User: What surface does this minibinder cover on its target, a PAS domain-containing protein from Actinomycetes?

Target: MGRFTSPHRTGTRQSISPWIDYAALFSATPSPCLVLDPDLVIVDVNQAYLRATGRTAEDLIGQHILAAFPDNPGDPNADGVQNLRASLHRVLASQKPDSMGLQKYDIPLAGSPGTFEERWWCPINTPVLAPDGRLSWIIHRVEDVTELVRSAVRSGPQTAAGRGCGRR

Starting binder: MFLEDLYDMYQDGEIDKEEYKRRTREFRAERRGDNTTFEEYIERINEELPERIAHYEERQAARAARRRR

Advisor: It covers a patch of strands, loops and helices. The target offers an acidic pair, Asp37 and Asp39, basic Arg85 and Arg134, and packing surfaces such as Ala67, His89, Leu92 and Trp137. All structures and binding outcomes here come from computation, not measurement. Each swap is made in the parent, meaning the best binder so far.

User: If a design with isoleucine 42 to arginine and glutamate 47 to alanine were built, would it beat the starting binder?

Advisor: Most likely, yes, by prediction, and it becomes the parent. In the binder's third helix, Ile42 rests on target Trp137, whereas the longer arginine lies along Ala130, Arg134, Leu135 and Ser136, hydrogen bonding to the serine. That reach may help, though the swap at 47, which has no steady contact either way, could also contribute.

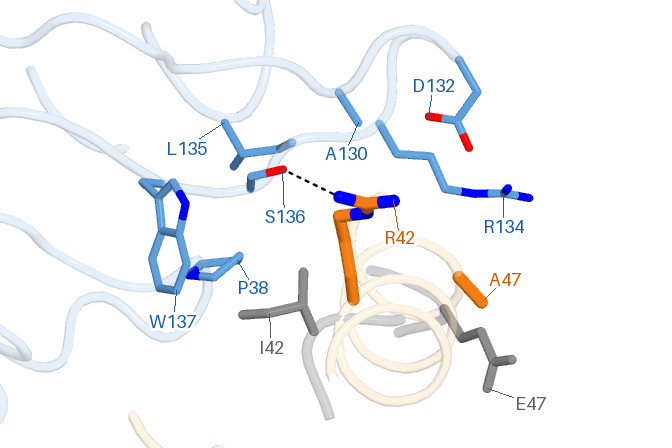
Isoleucine 42 to arginine and glutamate 47 to alanine near target Arg134 to Trp137, with old side chains gray, new ones orange and target residues blue. The close-ups each come from a single predicted structure, whose polar contacts are dashed; only those that persist from model to model count as bonds in the text.

User: Can I order tyrosine 20 to phenylalanine with phenylalanine 38 to tyrosine without losing binding?

Advisor: Yes, predicted binding improves, so both carry forward. In the second helix, Phe20 keeps the tyrosine's contact with target Ala67 and adds His64, perhaps fitting closer without the hydroxyl. Binder position 38 lies against target Trp137 with either ring. The two contributions can't be separated.

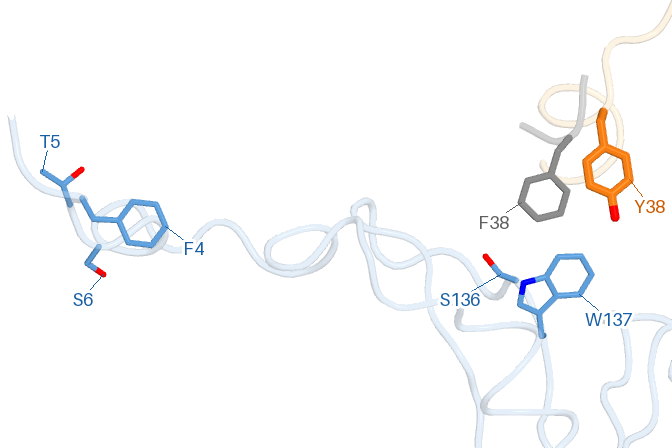
Phenylalanine 38 to tyrosine beside target Ser136 and Trp137.

User: With arginine 52 to leucine and tyrosine 56 to tryptophan, is binding tightened or loosened?

Advisor: Loosened a great deal, the prediction says. Binder Arg52, in the third helix, forms a salt bridge with target Asp39 and a hydrogen bond to the Pro38 backbone. Leucine can do neither and only grazes Leu92. Trp56 keeps the tyrosine's packing on target Arg85 and His89 and adds Ala86, so losing arginine looks the likelier cause.

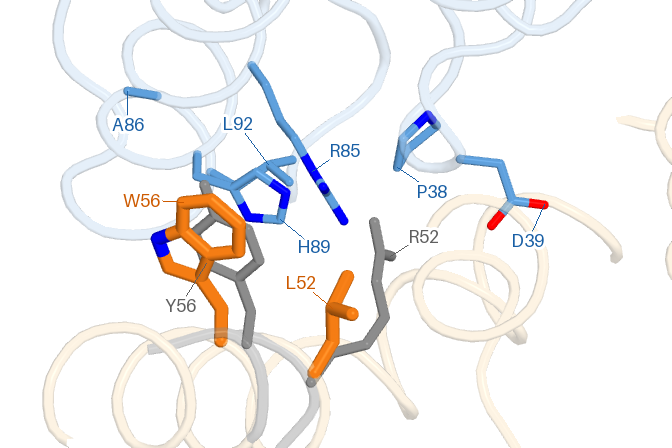
Arginine 52 to leucine and tyrosine 56 to tryptophan, with target Pro38, Asp39, Arg85 and His89.

User: Would aspartate 8 to histidine, asparagine 46 to histidine and glutamine 60 to leucine bind less well than the parent?

Advisor: Yes, much less well in the model. In the first helix, His8 trades a salt bridge with target Arg85 for a hydrogen bond. His46 preserves the asparagine's contacts with target Arg134 and Leu135, while Leu60 loses a faint touch on Arg85. The lost charge pairing may matter, but it isn't isolated.

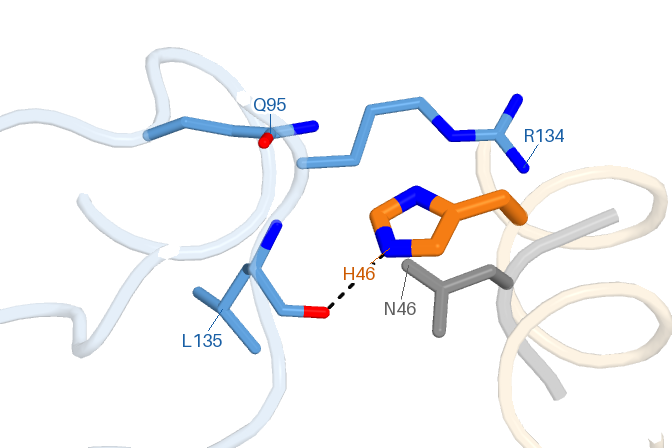
Asparagine 46 to histidine near target Arg134 and Leu135.

User: Imagine the parent with just glutamate 4 to alanine and arginine 28 to aspartate. How would affinity compare?

Advisor: Predicted affinity is far lower, with no reliable placement on the target. In the parent, Glu4 hydrogen bonds to target His89, and Arg28 pairs with Asp37 and Asp39. Alanine lacks the polar side chain, and aspartate would plausibly repel the acidic pair.

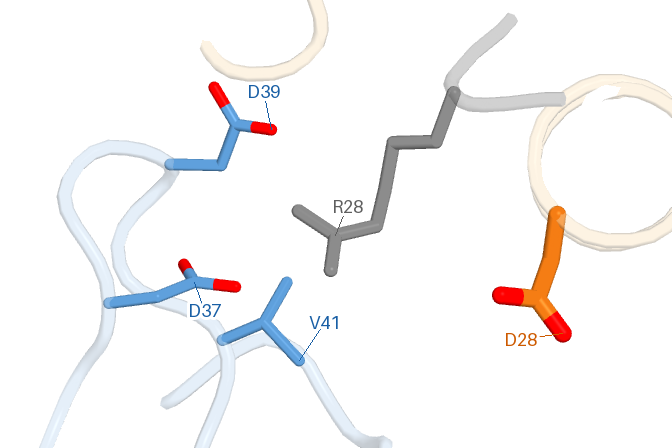
Arginine 28 to aspartate, overlaid on the parent's pose near target Asp37, Asp39 and Val41.

User: Would a design with leucine 49 to phenylalanine and glutamine 60 to tryptophan beat the parent?

Advisor: Probably not; it is predicted to fall short. Binder Leu49 only brushes target Leu92 and Leu135, while phenylalanine packs against both and Pro38. Trp60 reaches target Gln82. Contacts shift in the binder's first helix too, but they don't clearly explain why the added packing fails to pay.

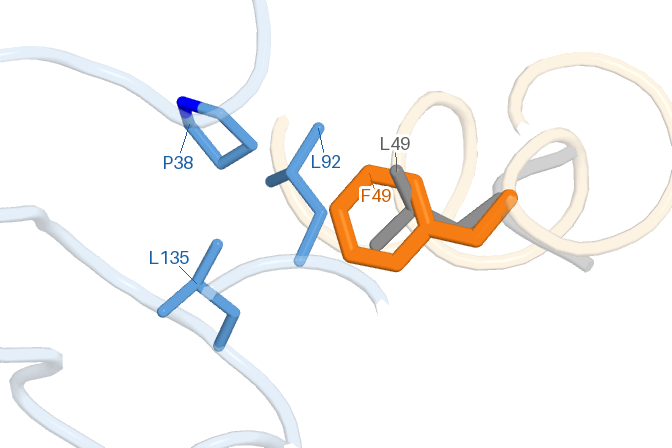
Leucine 49 to phenylalanine among target Pro38, Leu92 and Leu135.

User: Can I safely order arginine 42 to isoleucine, isoleucine 45 to threonine and asparagine 46 to serine?

Advisor: Yes, binding is expected to improve, and this becomes the parent. The smaller residues keep their footing: Ile42 on target Ser136, Thr45 on Pro38 and Ser46 on Arg134, although hydrogen bonds to Ser136 and Leu135 go. Elsewhere, binder Phe27 meets target Asp39 and binder Arg32 pairs with Asp37, while binder Arg28 loses its bridge to Asp39. Less bulk may let the binder settle differently, and Arg42 is evidently dispensable here.

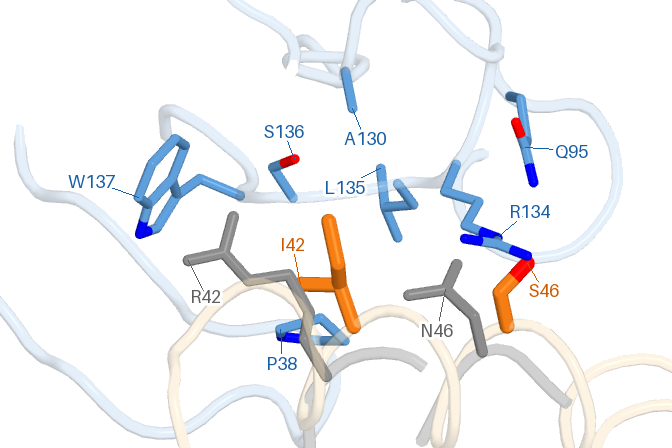
Arginine 42 to isoleucine and asparagine 46 to serine beside target Arg134, Leu135 and Ser136.

User: Do threonine 24 to isoleucine and arginine 31 to asparagine tighten or loosen binding?

Advisor: They loosen it sharply in the prediction, which finds no dependable pose. Both are in the second helix, where Thr24 skims target Val41 and Gly62 and Arg31 pairs with Asp39. Asparagine removes that charge, and isoleucine might crowd a close approach.

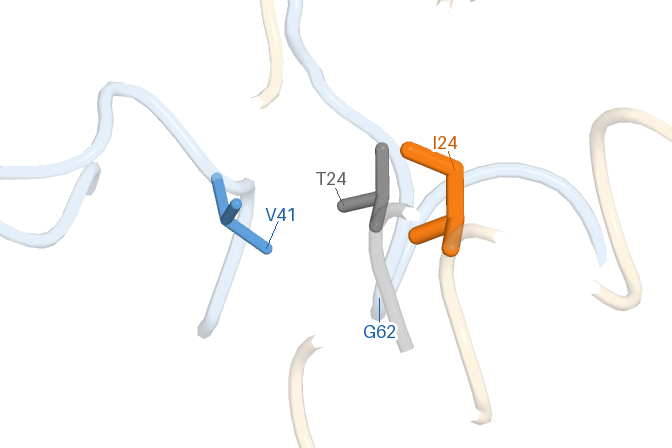
Threonine 24 to isoleucine near target Val41 and Gly62.

User: Would tyrosine 41 to arginine with isoleucine 53 to alanine bind less well?

Advisor: Yes, far less well, as modelled. In the third helix, Tyr41 hydrogen bonds to target Asp37 and Asp39 and packs against Asp37 and Pro38. Arginine finds no steady contact despite its complementary charge. Ala53 also gives up most of the isoleucine's hydrophobic packing on target Leu92 and Ala93, so either loss could be responsible.

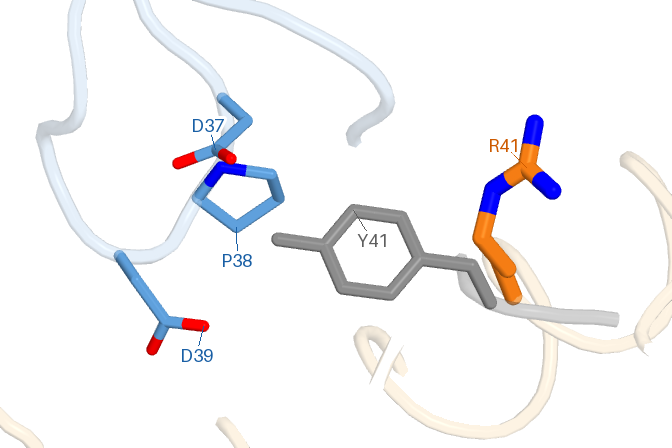
Tyrosine 41 to arginine at target Asp37, Pro38 and Asp39.

User: Suppose only glutamate 4 to aspartate and lysine 21 to methionine differ from the parent. How does affinity compare?

Advisor: Predicted affinity is roughly unchanged, and the parent stays. The shorter Asp4 loses packing on target His89 but keeps the hydrogen bond to it and a backbone hydrogen bond with Arg85. Met21 leans on target Gln63 as lysine does, suggesting that this contact needs no charge.

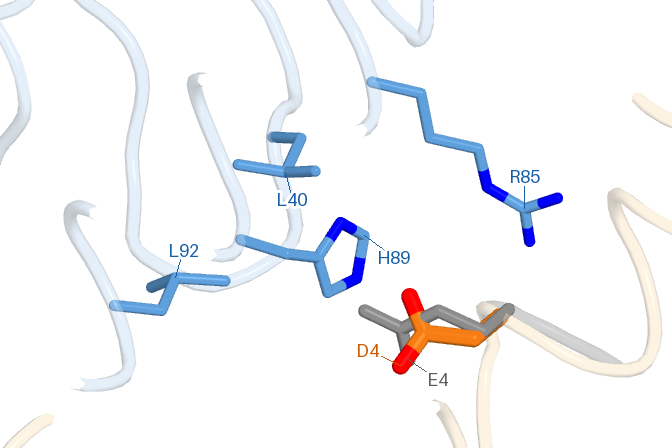
Glutamate 4 to aspartate beside target Arg85 and His89.

User: Would phenylalanine 20 to glutamate, arginine 28 to tryptophan and arginine 31 to aspartate beat the parent?

Advisor: Probably not; the design is predicted to fall far short and has no trustworthy pose. It removes the ring lying on target His64 and Ala67, plus the arginines paired with Asp37 and Asp39. Binder Asp31 would also face a like charge.

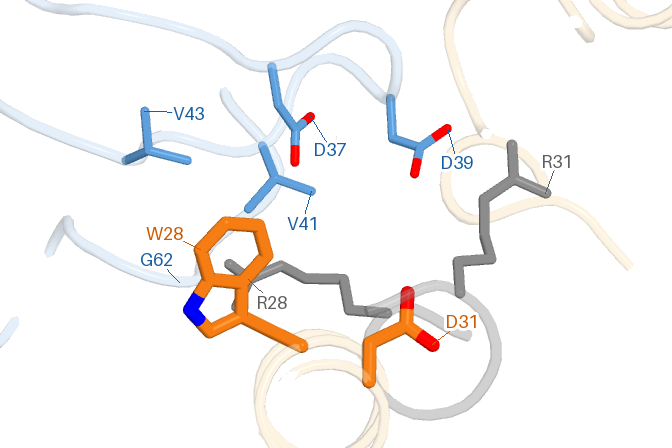
Arginine 28 to tryptophan and arginine 31 to aspartate near target Asp37, Asp39 and Val41.

User: Can I order tyrosine 41 to lysine with arginine 52 to tyrosine and keep binding?

Advisor: No, expect a steep drop. Lys41 makes no lasting contact in place of the tyrosine's hydrogen bonds. Tyr52 turns to target His89 and Leu92, abandoning the arginine's hold on Pro38 and Asp39. The new contacts apparently can't make up for releasing that target loop.

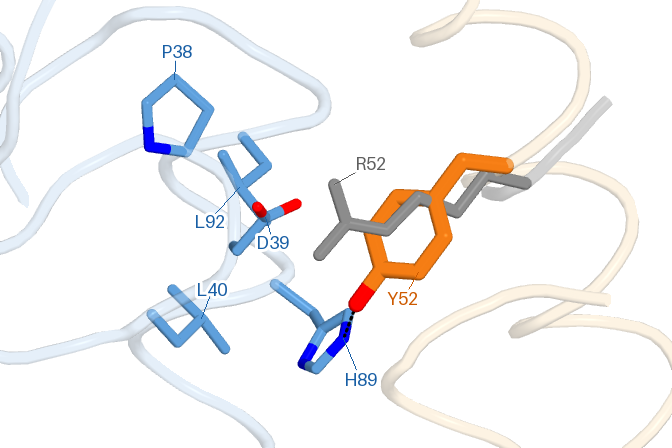
Arginine 52 to tyrosine, with target Pro38, Asp39, His89 and Leu92.

User: Is binding tighter or looser with arginine 31 to lysine and tyrosine 38 to arginine?

Advisor: Seemingly neither, by prediction, so the parent stays. Lys31 remains positive but hardly reaches target Asp39, which binder Arg28 picks up, perhaps compensating. Arg38 loses the tyrosine's packing and hydrogen bonds at target Ser136 and Trp137, so those look dispensable in this combination.

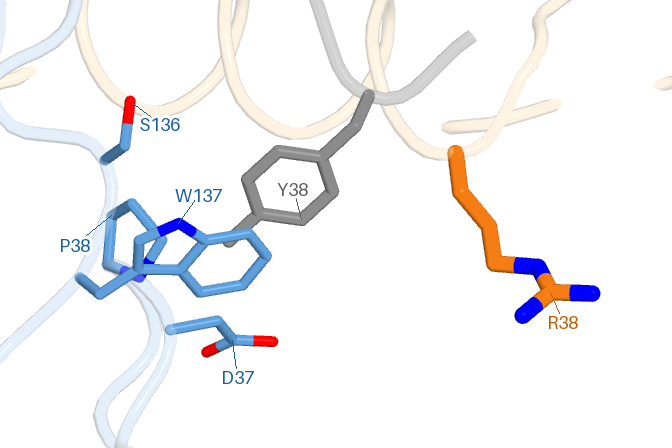
Tyrosine 38 to arginine near target Ser136 and Trp137.

User: Would glutamate 4 to aspartate, arginine 52 to tyrosine and tyrosine 56 to arginine bind less well?

Advisor: Yes, far less well in the model, which can't place the binder with confidence. Asp4 is tolerated alongside Met21, so suspicion falls on the others. Binder Arg52 no longer anchors target Asp39, and a positive charge replaces the ring lying against target Arg85 and His89.

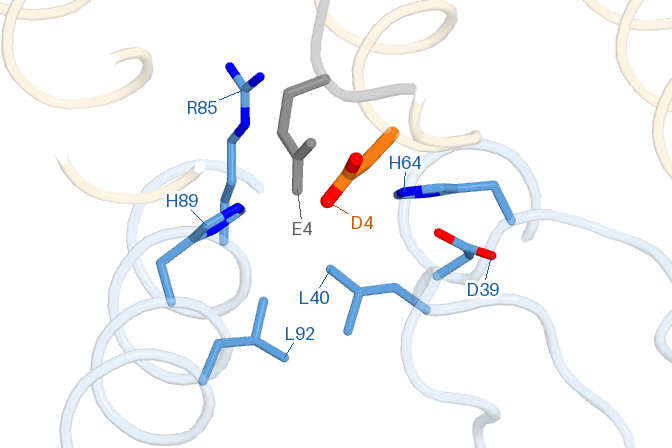
Glutamate 4 to aspartate, overlaid on the parent's pose near target Arg85 and His89.

User: Imagine tyrosine 7 to glutamate together with tyrosine 41 to aspartate. What happens to affinity?

Advisor: Computed affinity is much lower, and the pose is uncertain. In the parent's first helix, Tyr7 covers target Leu66 and Arg85, a job poorly suited to glutamate. Asp41 would replace a hydrogen bond donor with a negative charge beside target Asp37 and Asp39.

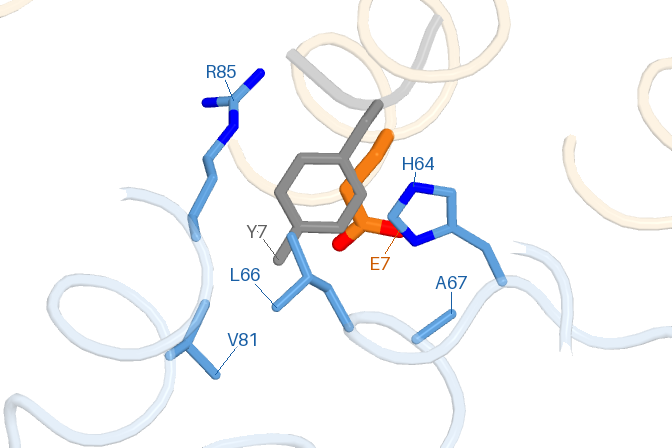
Tyrosine 7 to glutamate, overlaid on the parent's pose near target Leu66 and Arg85.

User: Would lysine 21 to serine with tyrosine 41 to histidine beat the parent?

Advisor: Probably not; the prediction puts it far behind. Ser21 loses contact with target Gln63, and His41 only grazes Asp39. Histidine is aromatic and polar, but may be too short to reproduce the tyrosine's bonds to both aspartates.

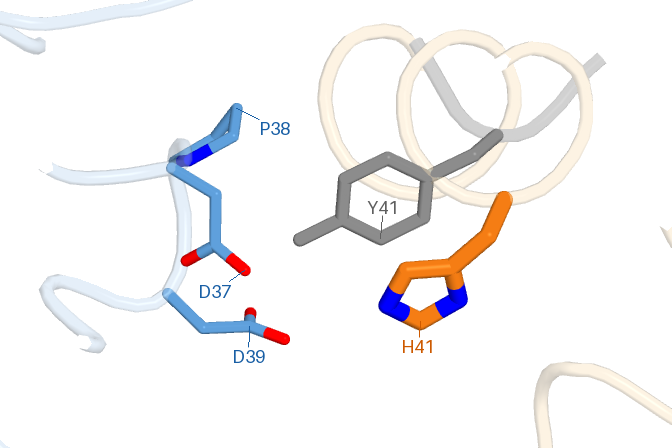
Lysine 21 to serine is paired with the swap shown, tyrosine 41 to histidine, at target Asp37, Pro38 and Asp39.

User: Can I order aspartate 8 to methionine, lysine 17 to glutamine and lysine 21 to isoleucine without losing binding?

Advisor: No, predicted binding drops heavily. Gln17 keeps the lysine's hydrogen bond to the target's Ala67 backbone, and Ile21 touches Ala67 as well as Gln63. But Met8 loses the salt bridge to target Arg85, the pose shifts, and binder Glu4 loses contacts with Arg85 and His89. Asp8 may help hold the first helix in place.

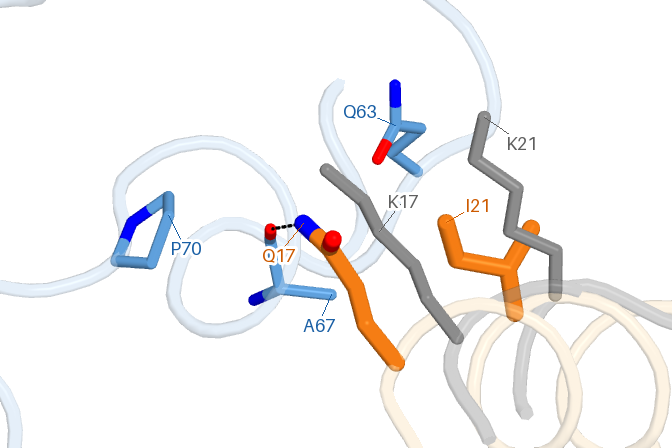
Lysine 17 to glutamine and lysine 21 to isoleucine beside target Gln63 and Ala67.

User: With leucine 3 to lysine and glutamine 60 to methionine, is binding tightened or loosened?

Advisor: Greatly loosened, by the look of the prediction, with no convincing pose. Binder Leu3 rests on target His64, where a charged lysine may fit poorly. Gln60 scarcely touches target Arg85, yet every design replacing it loses ground, so it can't be cleared.

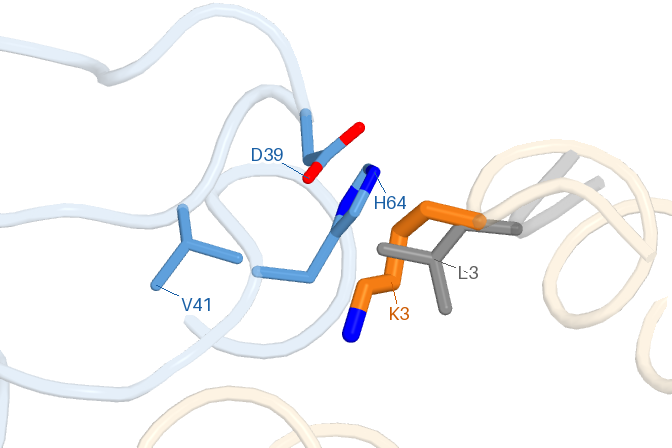
Leucine 3 to lysine near target Asp39, Val41 and His64.

User: Would arginine 28 to tyrosine with tyrosine 41 to phenylalanine bind less well?

Advisor: Yes, it is predicted to bind much less well. Tyr28 still packs on target Val41 but turns the salt bridge with Asp37 into a hydrogen bond. Phe41 lies against target Asp37, Pro38 and Asp39 without a hydroxyl to bond with. Packing alone seems a poor substitute beside these carboxylates.

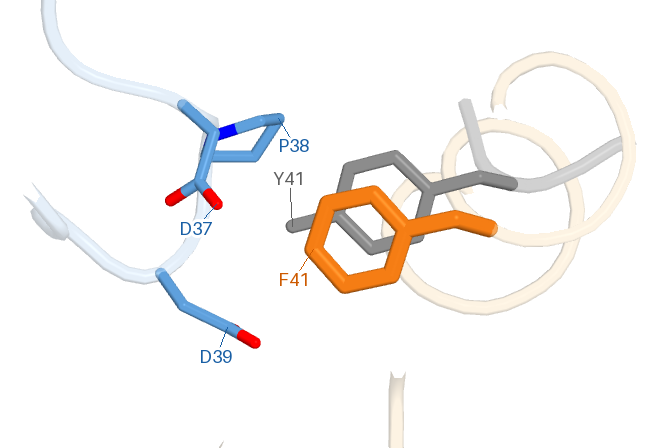
Tyrosine 41 to phenylalanine against target Asp37, Pro38 and Asp39.

User: Which design comes out best?

Advisor: The one that adds Thr45 and Ser46 and restores Ile42, keeping Phe20, Tyr38 and Ala47 from earlier parents. It is predicted to bind far better than the start, with a confidently modelled interface.

Final binder: MFLEDLYDMYQDGEIDKEEFKRRTREFRAERRGDNTTYEEYIERTSAELPERIAHYEERQAARAARRRR

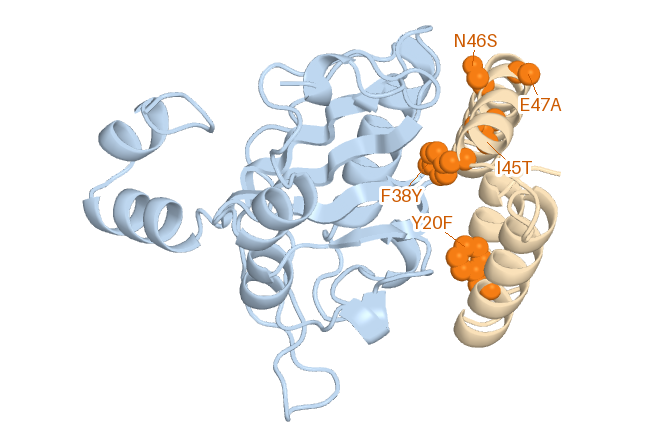
The final complex, target pale blue and binder pale orange, with side chains that differ from the start as orange spheres.

User: So what does this target want from a binder?

Advisor: The predictions favor surrounding the target's Asp37, Pro38 and Asp39 with positive charges and hydrogen bond donors: binder Arg28, Arg52, Tyr41, and arginine or possibly lysine at 31. Every design replacing Arg28, Tyr41 or Arg52 fares far worse, though always with other swaps alongside.

Near target Arg85 and His89, they favor acids at binder positions 4 and 8 and tyrosines at 7 and 56. Hydrophobic binder residues complete the interface, with Leu3 and Phe20 on target His64, Phe20 also on Ala67, and Ile53 on Leu92 and Ala93. Small polar residues suit binder positions 45 and 46, while 38 and 42 allow some variety.

They disfavor acids facing the target's aspartates, charges replacing the packing residues at binder positions 3, 7, 20 and 56, and bulk added at 49 and 60 just to gain contact.